Antibody Fv designs against an AraC/XylS-type helix-turn-helix domain

The surface this binder covers is a set of short helices and their connecting loops, mixing aromatic and small hydrophobic side chains with charges of both signs. It belongs to an HTH araC/xylS-type domain-containing protein from Enterobacteriaceae. All structures and outcomes here are computed, and none has been checked by experiment.

Target: MSPLRYQKWLRLNEVRRTMLNEHYDVTTAAYAVGYESLSHFRREYLRMFGESPKRDITRLRKSVGQL

Starting Fv: VH: EVQLVESGGGLVQPGGSLRLSCAASGFTSKYDQDHWVRQAPGKGLEWVARIVARYGYTRYADSVKGRFTISADTSKNTAYLQMNSLRAEDTAVYYCSRYEIRGGPVYDVWGQGTLVTVSS VL: DIQMTQSPSSLSASVGDRVTITCRASQDIEDALAWYQQKPGKAPKLLIYSADNLASGVPSRFSGSRSGTDFTLTISSLQPEDFATYYCQQYYEMPLTFGQGTKVEIK

Folding the sequences together gives this model.
């Protein structure tokens, strides 16, 4: 794994964590890790995880069984 | 209670420098974005700069790029705006702000503003 | 950069009136739009985020809506404390940009 791809993976997982655990909305979570454009963030998120941020978080919240 | 307090404004000659501070109190360590927004007398709002303190990511408006530097000292929960090569058009009230975005409705926190006047 | 065009630049209204302010984005910004209220000598205060969500502590007479790149702030029944200047702001991409403001004055 390249250092650059690993760095992107870390940033995008931090977005997931803050949305799941700290209830950040998608926009704020993306900006918190240094994104400057939501369209760029959305494309990278989809490329990395195969789902849009909103669908991914909705699915993950159901998997944890906490509502 | 949460609070932001700006300081460091004043009167300065063109070409001079000032350093603004934004001291935060009552916040949790989850606040990781500090913004500066300015307002010239009688004019609208202009975004100036942002820092993600945890990671050190910065971004500037084109009007200040190369002249202003935003920084943060997380041990003091304080953000700074170093303003160099000041021009008359930099005259404004400077606000710092943070957003609270944890579960439920969003709200923002702004300081009271600090006036910077650039004049001969 | 994304330009935000706000209209009108000012309006006069009476207590109890329904007031509508519009903001148009120069490109698609999805729902990444905030509305702020500012009174003379005070910092701005967030009213609406994500186009139509009320911020904490904001009265329900304020509402926001979106149609494409057109965004609307509505005050259903204007109150004395609502005479202020209102700004829209896009946060879809940096640099963050504001509309030029709408001053709401007493008639």
């Amino acid at each position: 794994m390249s250092p650059l791809r690993y760095q992107k993976w870390l940033r995008l997982n931090e977005v997931r964590r803050t949305m799941l655990n700290e209830h950040y909305d998608v926009t704020t979570a993306a900006y918190a890790v240094g994104y400057e454009s939501l369209s760029h963030f959305r494309r990278e998120y989809l490329r990395m995880f195969g789902e849009s941020p909103k669908r991914d978080i909705t699915r993950l919240r159901k998997s944890v069984g906490q509502l | 209670e949460v609070q932001l307090v700006e300081s460091g404004g004043g009167l300065v000659q063109p070409g001079g420098s000032l350093r603004l501070s934004c001291a935060a109190s009552g916040f949790t360590s989850k606040y990781d974005q500090d913004h500066w927004v300015r307002q010239a007398p009688g004019k609208g709002l202009e975004w100036v700069a942002r820092i993600v303190a945890r990671y050190g990511y910065t971004r500037y408006a084109d009007s200040v790029k190369g002249r202003f530097t935003i920084s943060a000292d997380t041990s003091k929960n304080t953000a700074y705006l170093q303003m160099n090569s000041l021009r008359a058009e930099d005259t404004a009230v400077y606000y710092c702000s943070r957003y609270e975005i944890r579960g439920g409705p969003v709200y923002d926190v702004w300081g009271q503003g600090t006036l910077v006047t650039v004049s001969s | 950069d994304i330009q935000m065009t706000q209209s009108p630049s000012s309006l006069s209204a009476s207590v109890g009136d329904r007031v509508t302010i519009t903001c148009r984005a120069s490109q698609d910004i999805e729902d990444a739009l905030a509305w702020y209220q500012q009174k003379p000598g005070k910092a701005p205060k967030l009213l609406i985020y994500s186009a139509d969500n009320l911020a904490s502590g904001v009265p329900s007479r304020f509402s926001g809506s979106r149609s494409g790149t057109d965004f609307t702030l509505t005050i259903s029944s204007l109150q004395p404390e609502d005479f202020a200047t209102y700004y829209c702001q896009q946060y879809y991409e940096m640099p963050l940009t504001f509309g030029q403001g709408t001053k709401v004055e007493i008639k």

Numbering runs sequentially along each chain, not by an antibody scheme. At the start, the heavy chain reaches target Y24, D25, Y31 to G34 and E36, while light CDR3 lies against target T27, Y31 and E36 to S39. Each design is compared with its parent, the best design up to that point.

Design 1. The edits are heavy Y55R/G103R. Heavy Y55, in CDR2, rests against target V33, and heavy G103, in CDR3, only grazes target H23. It would seem from the prediction that the pair leaves affinity lower, and the parent stays. The variant cannot be placed on the target with confidence, so its contacts are unknown. Losing a ring beside a hydrophobic residue could hurt, as could crowding a loop glycine's position with arginine, but the two effects cannot be separated.

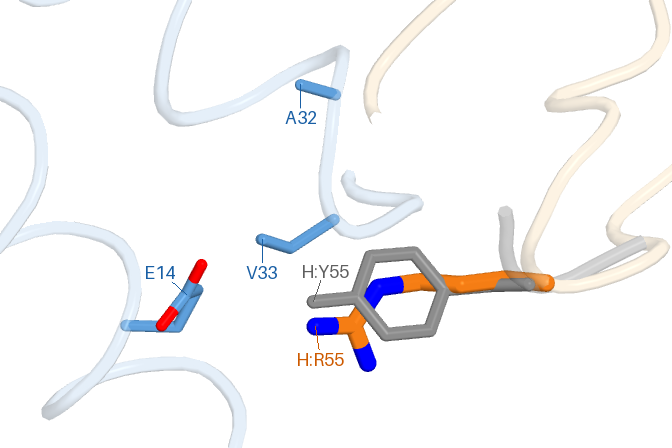
Heavy Y55R near target E14, A32 and V33, with the old side chain in gray, the new one in orange and target residues in blue. Throughout, dashed lines are the polar contacts of just the one model drawn; the text follows the consensus of the predictions, so the two can differ.

Design 2. The edit is light Y91S, in CDR3. The tyrosine leans on target T27, and its backbone hydrogen-bonds to target Y31. In silico, the variant's affinity is on par with the parent's, and the edit is not kept. Serine gives up the T27 contact but retains the hydrogen bond, which suggests that the main chain matters more here than the ring.

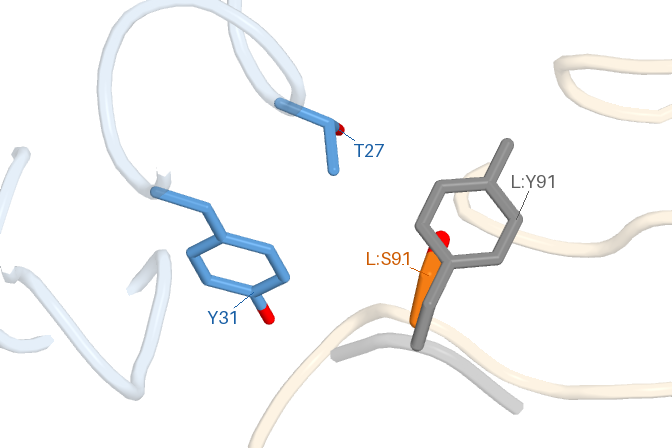
Light Y91S with target T27 and Y31.

Design 3. The edit is heavy I101K, in CDR3, where isoleucine sits against target D25. With I101K, predicted binding comes out stronger, and this design becomes the parent. The lysine only brushes target Y24, D25 and T28, but heavy Y99 now contacts target T28 and the backbone of heavy G104 hydrogen-bonds to it. A flexible positive side chain plausibly suits this acidic neighborhood better than a branched hydrocarbon. No salt bridge appears, so the gain may come from how the whole loop settles.

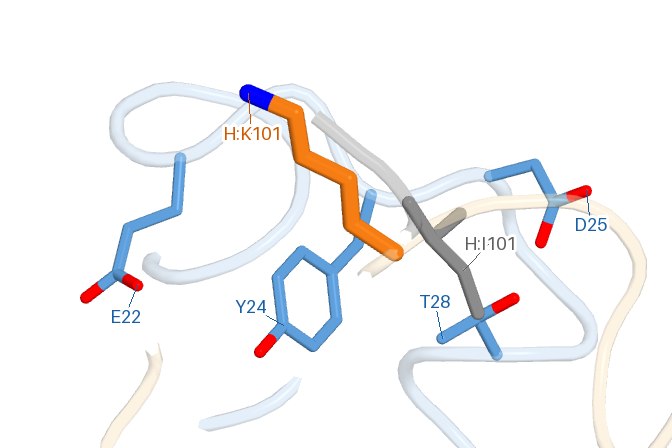
Heavy I101K with target E22, Y24, D25 and T28.

Design 4. The edits are heavy Y31K/Q33T, both in CDR1. In the parent, heavy Y31 hydrogen-bonds to target E14 and R17 and touches E14, T18, Y24 and A32. Heavy Q33 lies against target Y31 and hydrogen-bonds to its backbone. Engineered into the parent, the pair tightens modelled binding, and both edits are carried forward. Heavy K31 has no lasting contact, and heavy T33 only skims target Y31 and A32. Elsewhere, heavy R50 trades a hydrogen bond to the target Y35 backbone for a salt bridge with E36, and the backbones of heavy K101 and R102 bond to target D25 and T28, respectively. Less bulk in CDR1 may let the neighboring loops seat better, though neither edit can be credited alone.

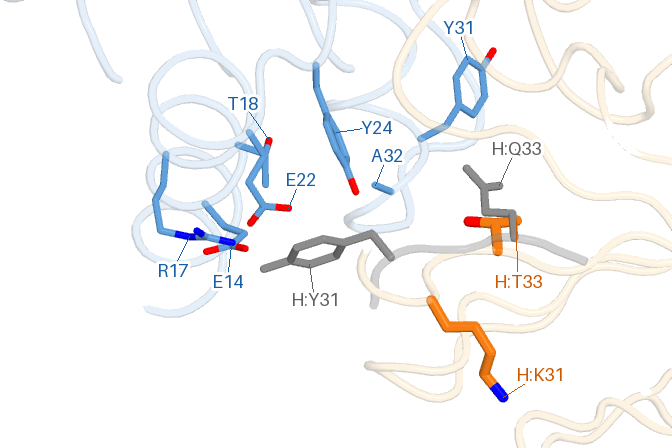
Heavy Y31K/Q33T with target E14, R17, T18, E22, Y24, Y31 and A32.

Design 5. The edits are heavy T33F/R54Y. Heavy T33 lightly touches target Y31 and A32, while heavy R54, in CDR2, forms a salt bridge with target E14 close to the like charge of target R17. As for this pair, the binder is predicted to end up binding far worse, and the parent stays. Heavy F33 presses against target T28, Y31 and A32, but heavy Y54 finds no stable partner, and heavy K101 and R102 lose their backbone hydrogen bonds to target D25 and T28. The added hydrophobic contact apparently does not make up for the polar contacts lost.

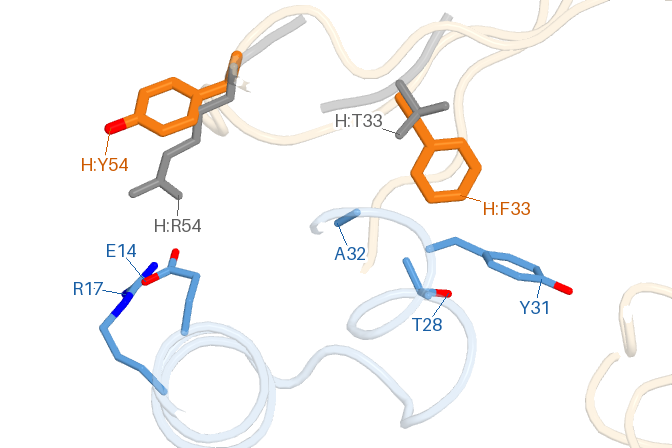
Heavy T33F/R54Y with target E14, R17, T28, Y31 and A32.

Design 6. The edit is heavy D32S, at a CDR1 position with no persistent target contact. The computed outcome for engagement of the target is no change, and the edit is not kept. Serine makes no contact either. Neighboring heavy K31 gains a salt bridge with target E22 but also approaches target R17, so attraction and repulsion may cancel.

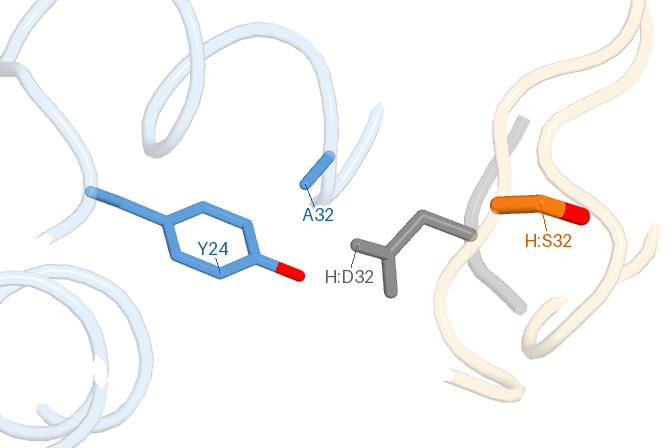
Heavy D32S with target Y24 and A32.

Design 7. The edit is heavy P105V, in CDR3, where the proline lies against target Y31. It would seem that P105V leaves predicted affinity far lower, so the parent stays. Valine makes no lasting contact, and the rest of the loop suffers too: heavy Y99 and R102 let go of target T28, and heavy K101 leaves target Y24. New CDR1 contacts with target E22 and Y24 do not compensate. Valine is similar in size and also hydrophobic, so the likely difference is proline's ring, which restrains the backbone and may hold the loop in shape.

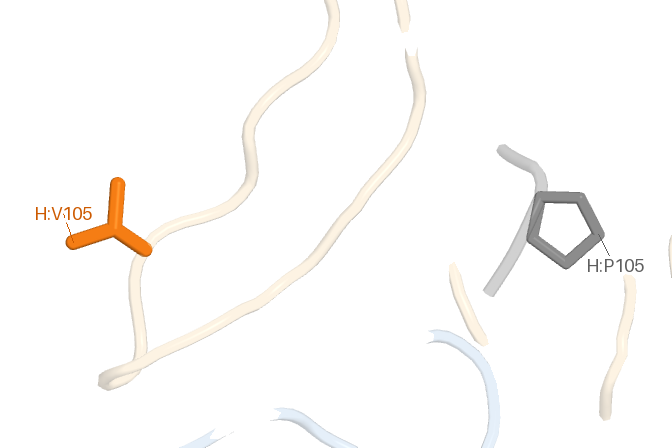
Heavy P105V, with the old binder laid onto the new pose and no target residue close enough to draw.

Design 8. The edits are heavy Y55K/P105A and light L96W. Heavy Y55 touches target V33, heavy P105 touches target Y31, and light L96, in CDR3, has no regular contact. In silico, the variant's affinity declines sharply relative to the parent, and it is set aside. Light W96 reaches target Y31, but heavy A105 loses that residue and heavy K55 only grazes target A32. The backbone bonds from heavy K101 and R102 to target D25 and T28 disappear. Given design 7, losing the proline could be explanation enough, which leaves the other edits hard to judge.

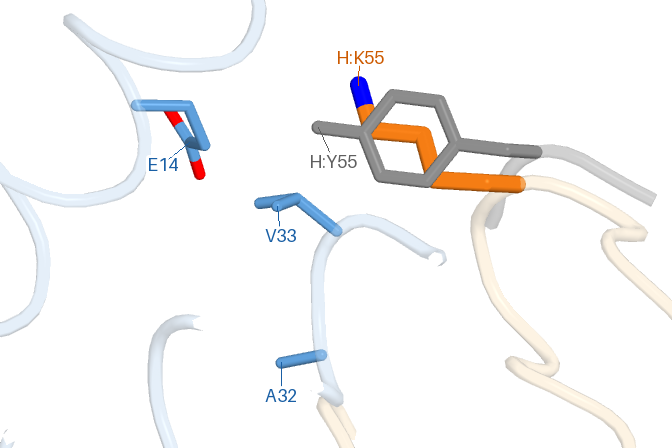
Heavy Y55K with target E14, A32 and V33.

Design 9. The edit is heavy R54Y alone, replacing the arginine that pairs with target E14 near target R17. With R54Y, modelled binding comes out weaker, and the parent stays. Tyrosine holds no contact. Heavy K31 takes over the E14 salt bridge, along with the proximity to R17, and the same CDR3 backbone bonds are lost as in design 5. The arginine seems worth its nearby like charge, perhaps because it helps set the pose. Design 5 falls further, suggesting that phenylalanine at heavy 33 adds a cost of its own in that setting.

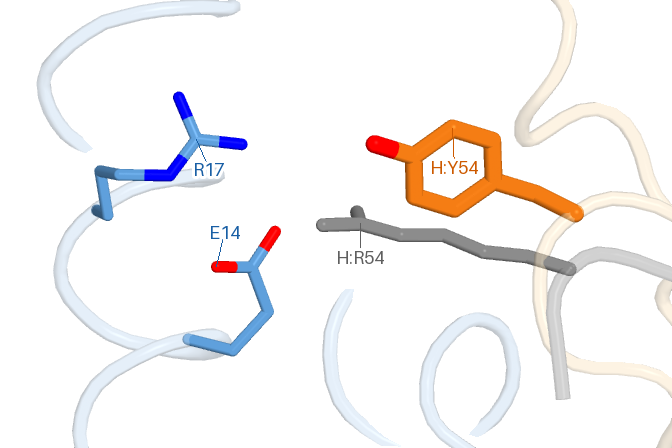
Heavy R54Y with target E14 and R17.

Design 10. The edits are heavy Y57F and light Y92E/L96W. Heavy Y57, in CDR2, covers target V33 and G34. Light Y92, in CDR3, rests on target L38 and S39 and bonds through its backbone to target Y31 and L38, while light L96 makes no steady contact. Engineered into the parent, these edits are predicted to tighten binding, and all are carried forward. Heavy F57 keeps the same contacts without the hydroxyl. Light E92 retains the backbone bonds and adds a salt bridge with target R42 and a hydrogen bond to the S39 backbone. Light W96 both touches and hydrogen-bonds to target Y31.

Heavy CDR2 also rearranges: R54 switches from target E14 to E22, R50 from target E36 to the Y31 backbone, V52 meets target A32, and Y55 leaves target V33. Charge pairing at R42 and fuller enclosure of target Y31 are plausible sources of the gain, but no edit is isolated.

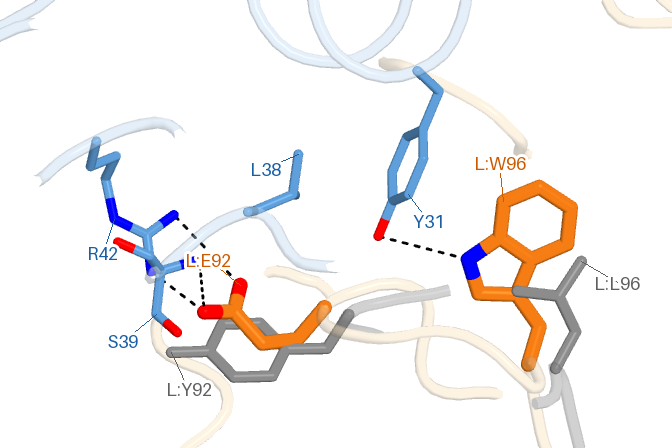
Light Y92E/L96W with target Y31, L38, S39 and R42.

Design 11. The edit is heavy K30R, in CDR1, where lysine just brushes target Y24. As for K30R, the binder is expected to bind about as well as before, and the parent stays. Arginine makes no lasting contact, as might be expected of a charge-preserving swap at the rim of the interface.

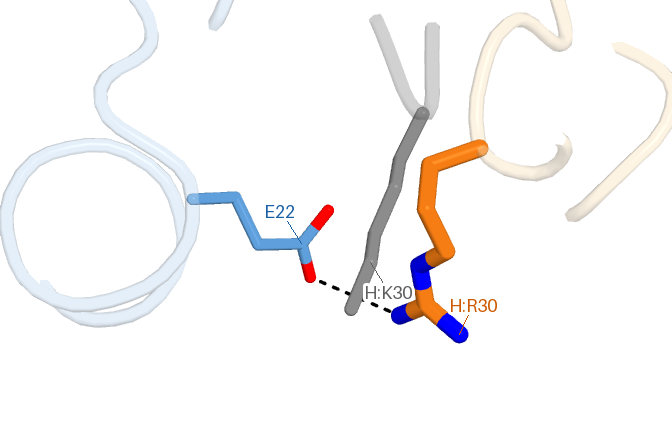
Heavy K30R with target E22.

Design 12. The edits are heavy Y55K/P105A/D108K. In this parent, heavy Y55 hydrogen-bonds to target E14 and lies against E14 and A32, heavy P105 touches target T27 and Y31, and heavy D108, in CDR3, has no steady contact. The predicted outcome for engagement of the target is a large loss, and the edits are dropped. None of the new side chains holds a contact, even though target E14 might have offered heavy K55 a partner. Heavy G104 loses its bond to target T28, and heavy R54 its salt bridge with target E22. Proline removal is again the leading suspect, though either lysine could contribute.

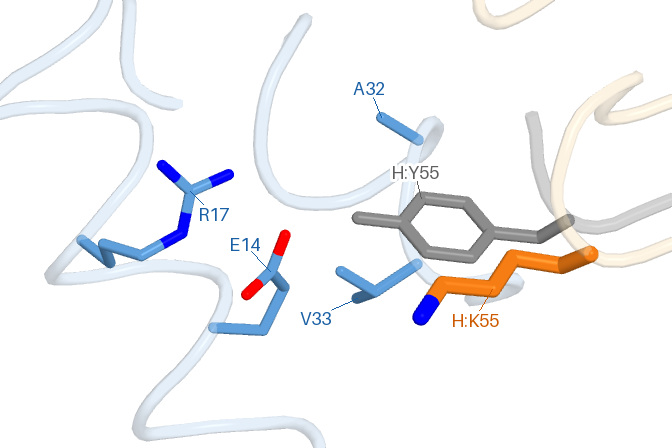
Heavy Y55K with target E14, R17, A32 and V33.

Design 13. The edits are heavy K30R/E100S. Heavy K30 skims target Y24, and heavy E100, in CDR3, has no persistent contact. It would seem that the pair leaves computed affinity where it was, so the parent stays. Heavy R30 remains unengaged, and heavy S100 grazes target T28. Salt bridges form from heavy K31 to target E14 and from heavy R50 to target E36, while that from heavy R54 to target E22 goes. These look like roughly equivalent arrangements, and alongside design 11 they suggest that E100S costs little.

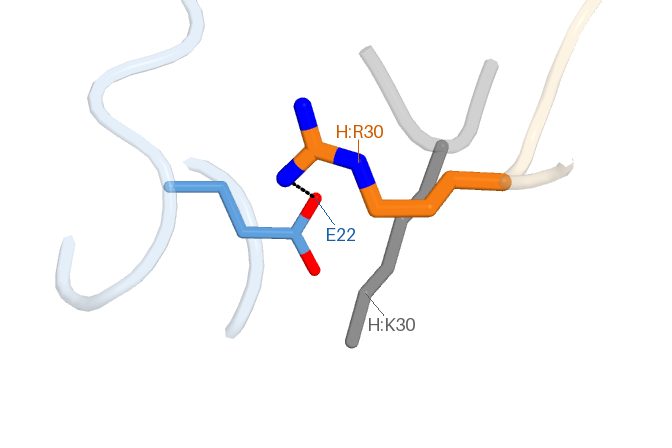
Heavy K30R near target E22, with the old binder laid onto the new pose.

Design 14. The edits are heavy K31S and light E92D. Heavy K31 lies against target Y24. Light E92 pairs with target R42 and hydrogen-bonds to target Y31, L38 and S39. In silico, the variant's affinity declines, and the parent stays. Heavy S31 loses contact, whereas light D92 keeps the salt bridge and bonds to the same residues. Heavy CDR3 gains contacts along target H23 to D25, but heavy G104 loses target T28, heavy P105 loses target T27, and light E93 loses its backbone bond to target Y31. The shorter acid may pull the Fv out of position, or the lysine may be missed; the design cannot distinguish these.

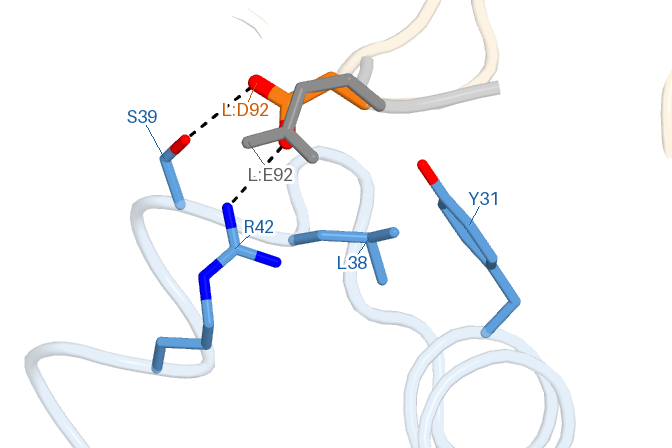
Light E92D with target Y31, L38, S39 and R42.

Design 15. The edit is heavy D32L, where aspartate makes only glancing contact with target Y24. With D32L, predicted binding comes out about equal to the parent's, and the edit is not kept. Leucine finds no stable contact. Serine is also neutral here, so this side chain probably contributes little to the interface.

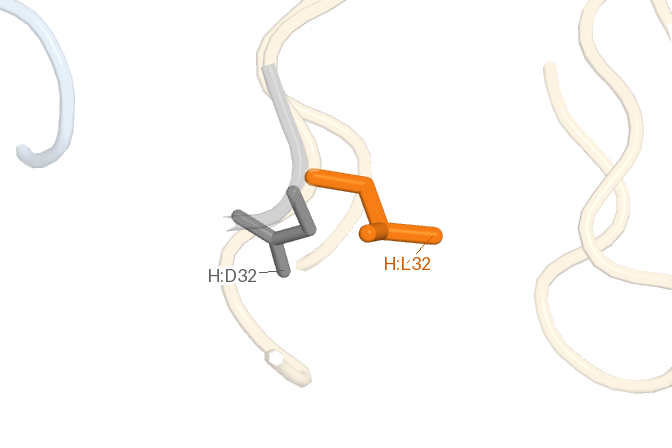
Heavy D32L, with no target residue close enough to draw.

The best design overall is design 10, carrying heavy Y31K/Q33T/Y57F/I101K and light Y92E/L96W. It is predicted to bind far better than the starting Fv, and its interface is modelled with confidence.

Final Fv: VH: EVQLVESGGGLVQPGGSLRLSCAASGFTSKKDTDHWVRQAPGKGLEWVARIVARYGFTRYADSVKGRFTISADTSKNTAYLQMNSLRAEDTAVYYCSRYEKRGGPVYDVWGQGTLVTVSS VL: DIQMTQSPSSLSASVGDRVTITCRASQDIEDALAWYQQKPGKAPKLLIYSADNLASGVPSRFSGSRSGTDFTLTISSLQPEDFATYYCQQYEEMPWTFGQGTKVEIK

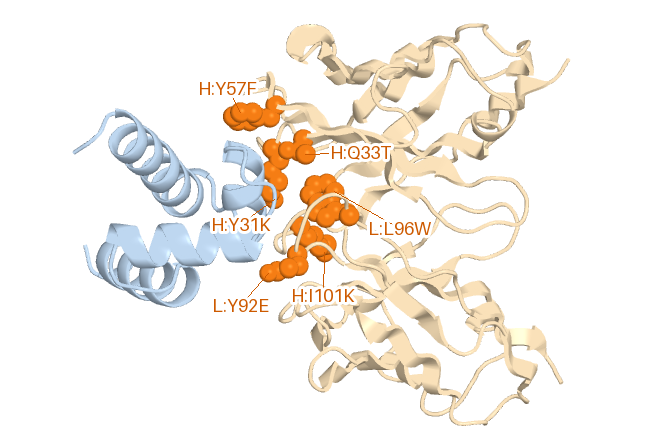
The whole final complex, with the target in pale blue, the binder in pale orange and side chains that differ from the start as orange spheres.

The predictions favor a binder built around target Y31, with heavy P105 and light M94 and W96 against it and the backbone of light 91 to 93 hydrogen-bonding to it. Proline at heavy 105 is the clearest preference, since every design that replaces it falls far behind. Heavy CDR3 does best with lysine rather than isoleucine at 101 and with its backbone bonded to target D25 and T28.

Around this center, the favored design matches the target's charges: heavy R54 toward target E14 or E22, heavy R59 at target E36, and light E92 at target R42. It keeps aromatic rings at heavy 55 and 57 over target A32 to G34, with lysine at heavy 31 and a small threonine at heavy 33. Several of these choices arrive in combination, so their individual value is uncertain.

The predictions argue against tyrosine at heavy 54 and, from combined edits only, against phenylalanine at heavy 33, a positive residue at heavy 55, and shortening heavy K31 and light E92 together. Heavy 30, 32 and 100 and light 91 tolerate the substitutions tried without gaining from them. New contacts are a poor guide when they come at the cost of heavy CDR3's hold on target T28.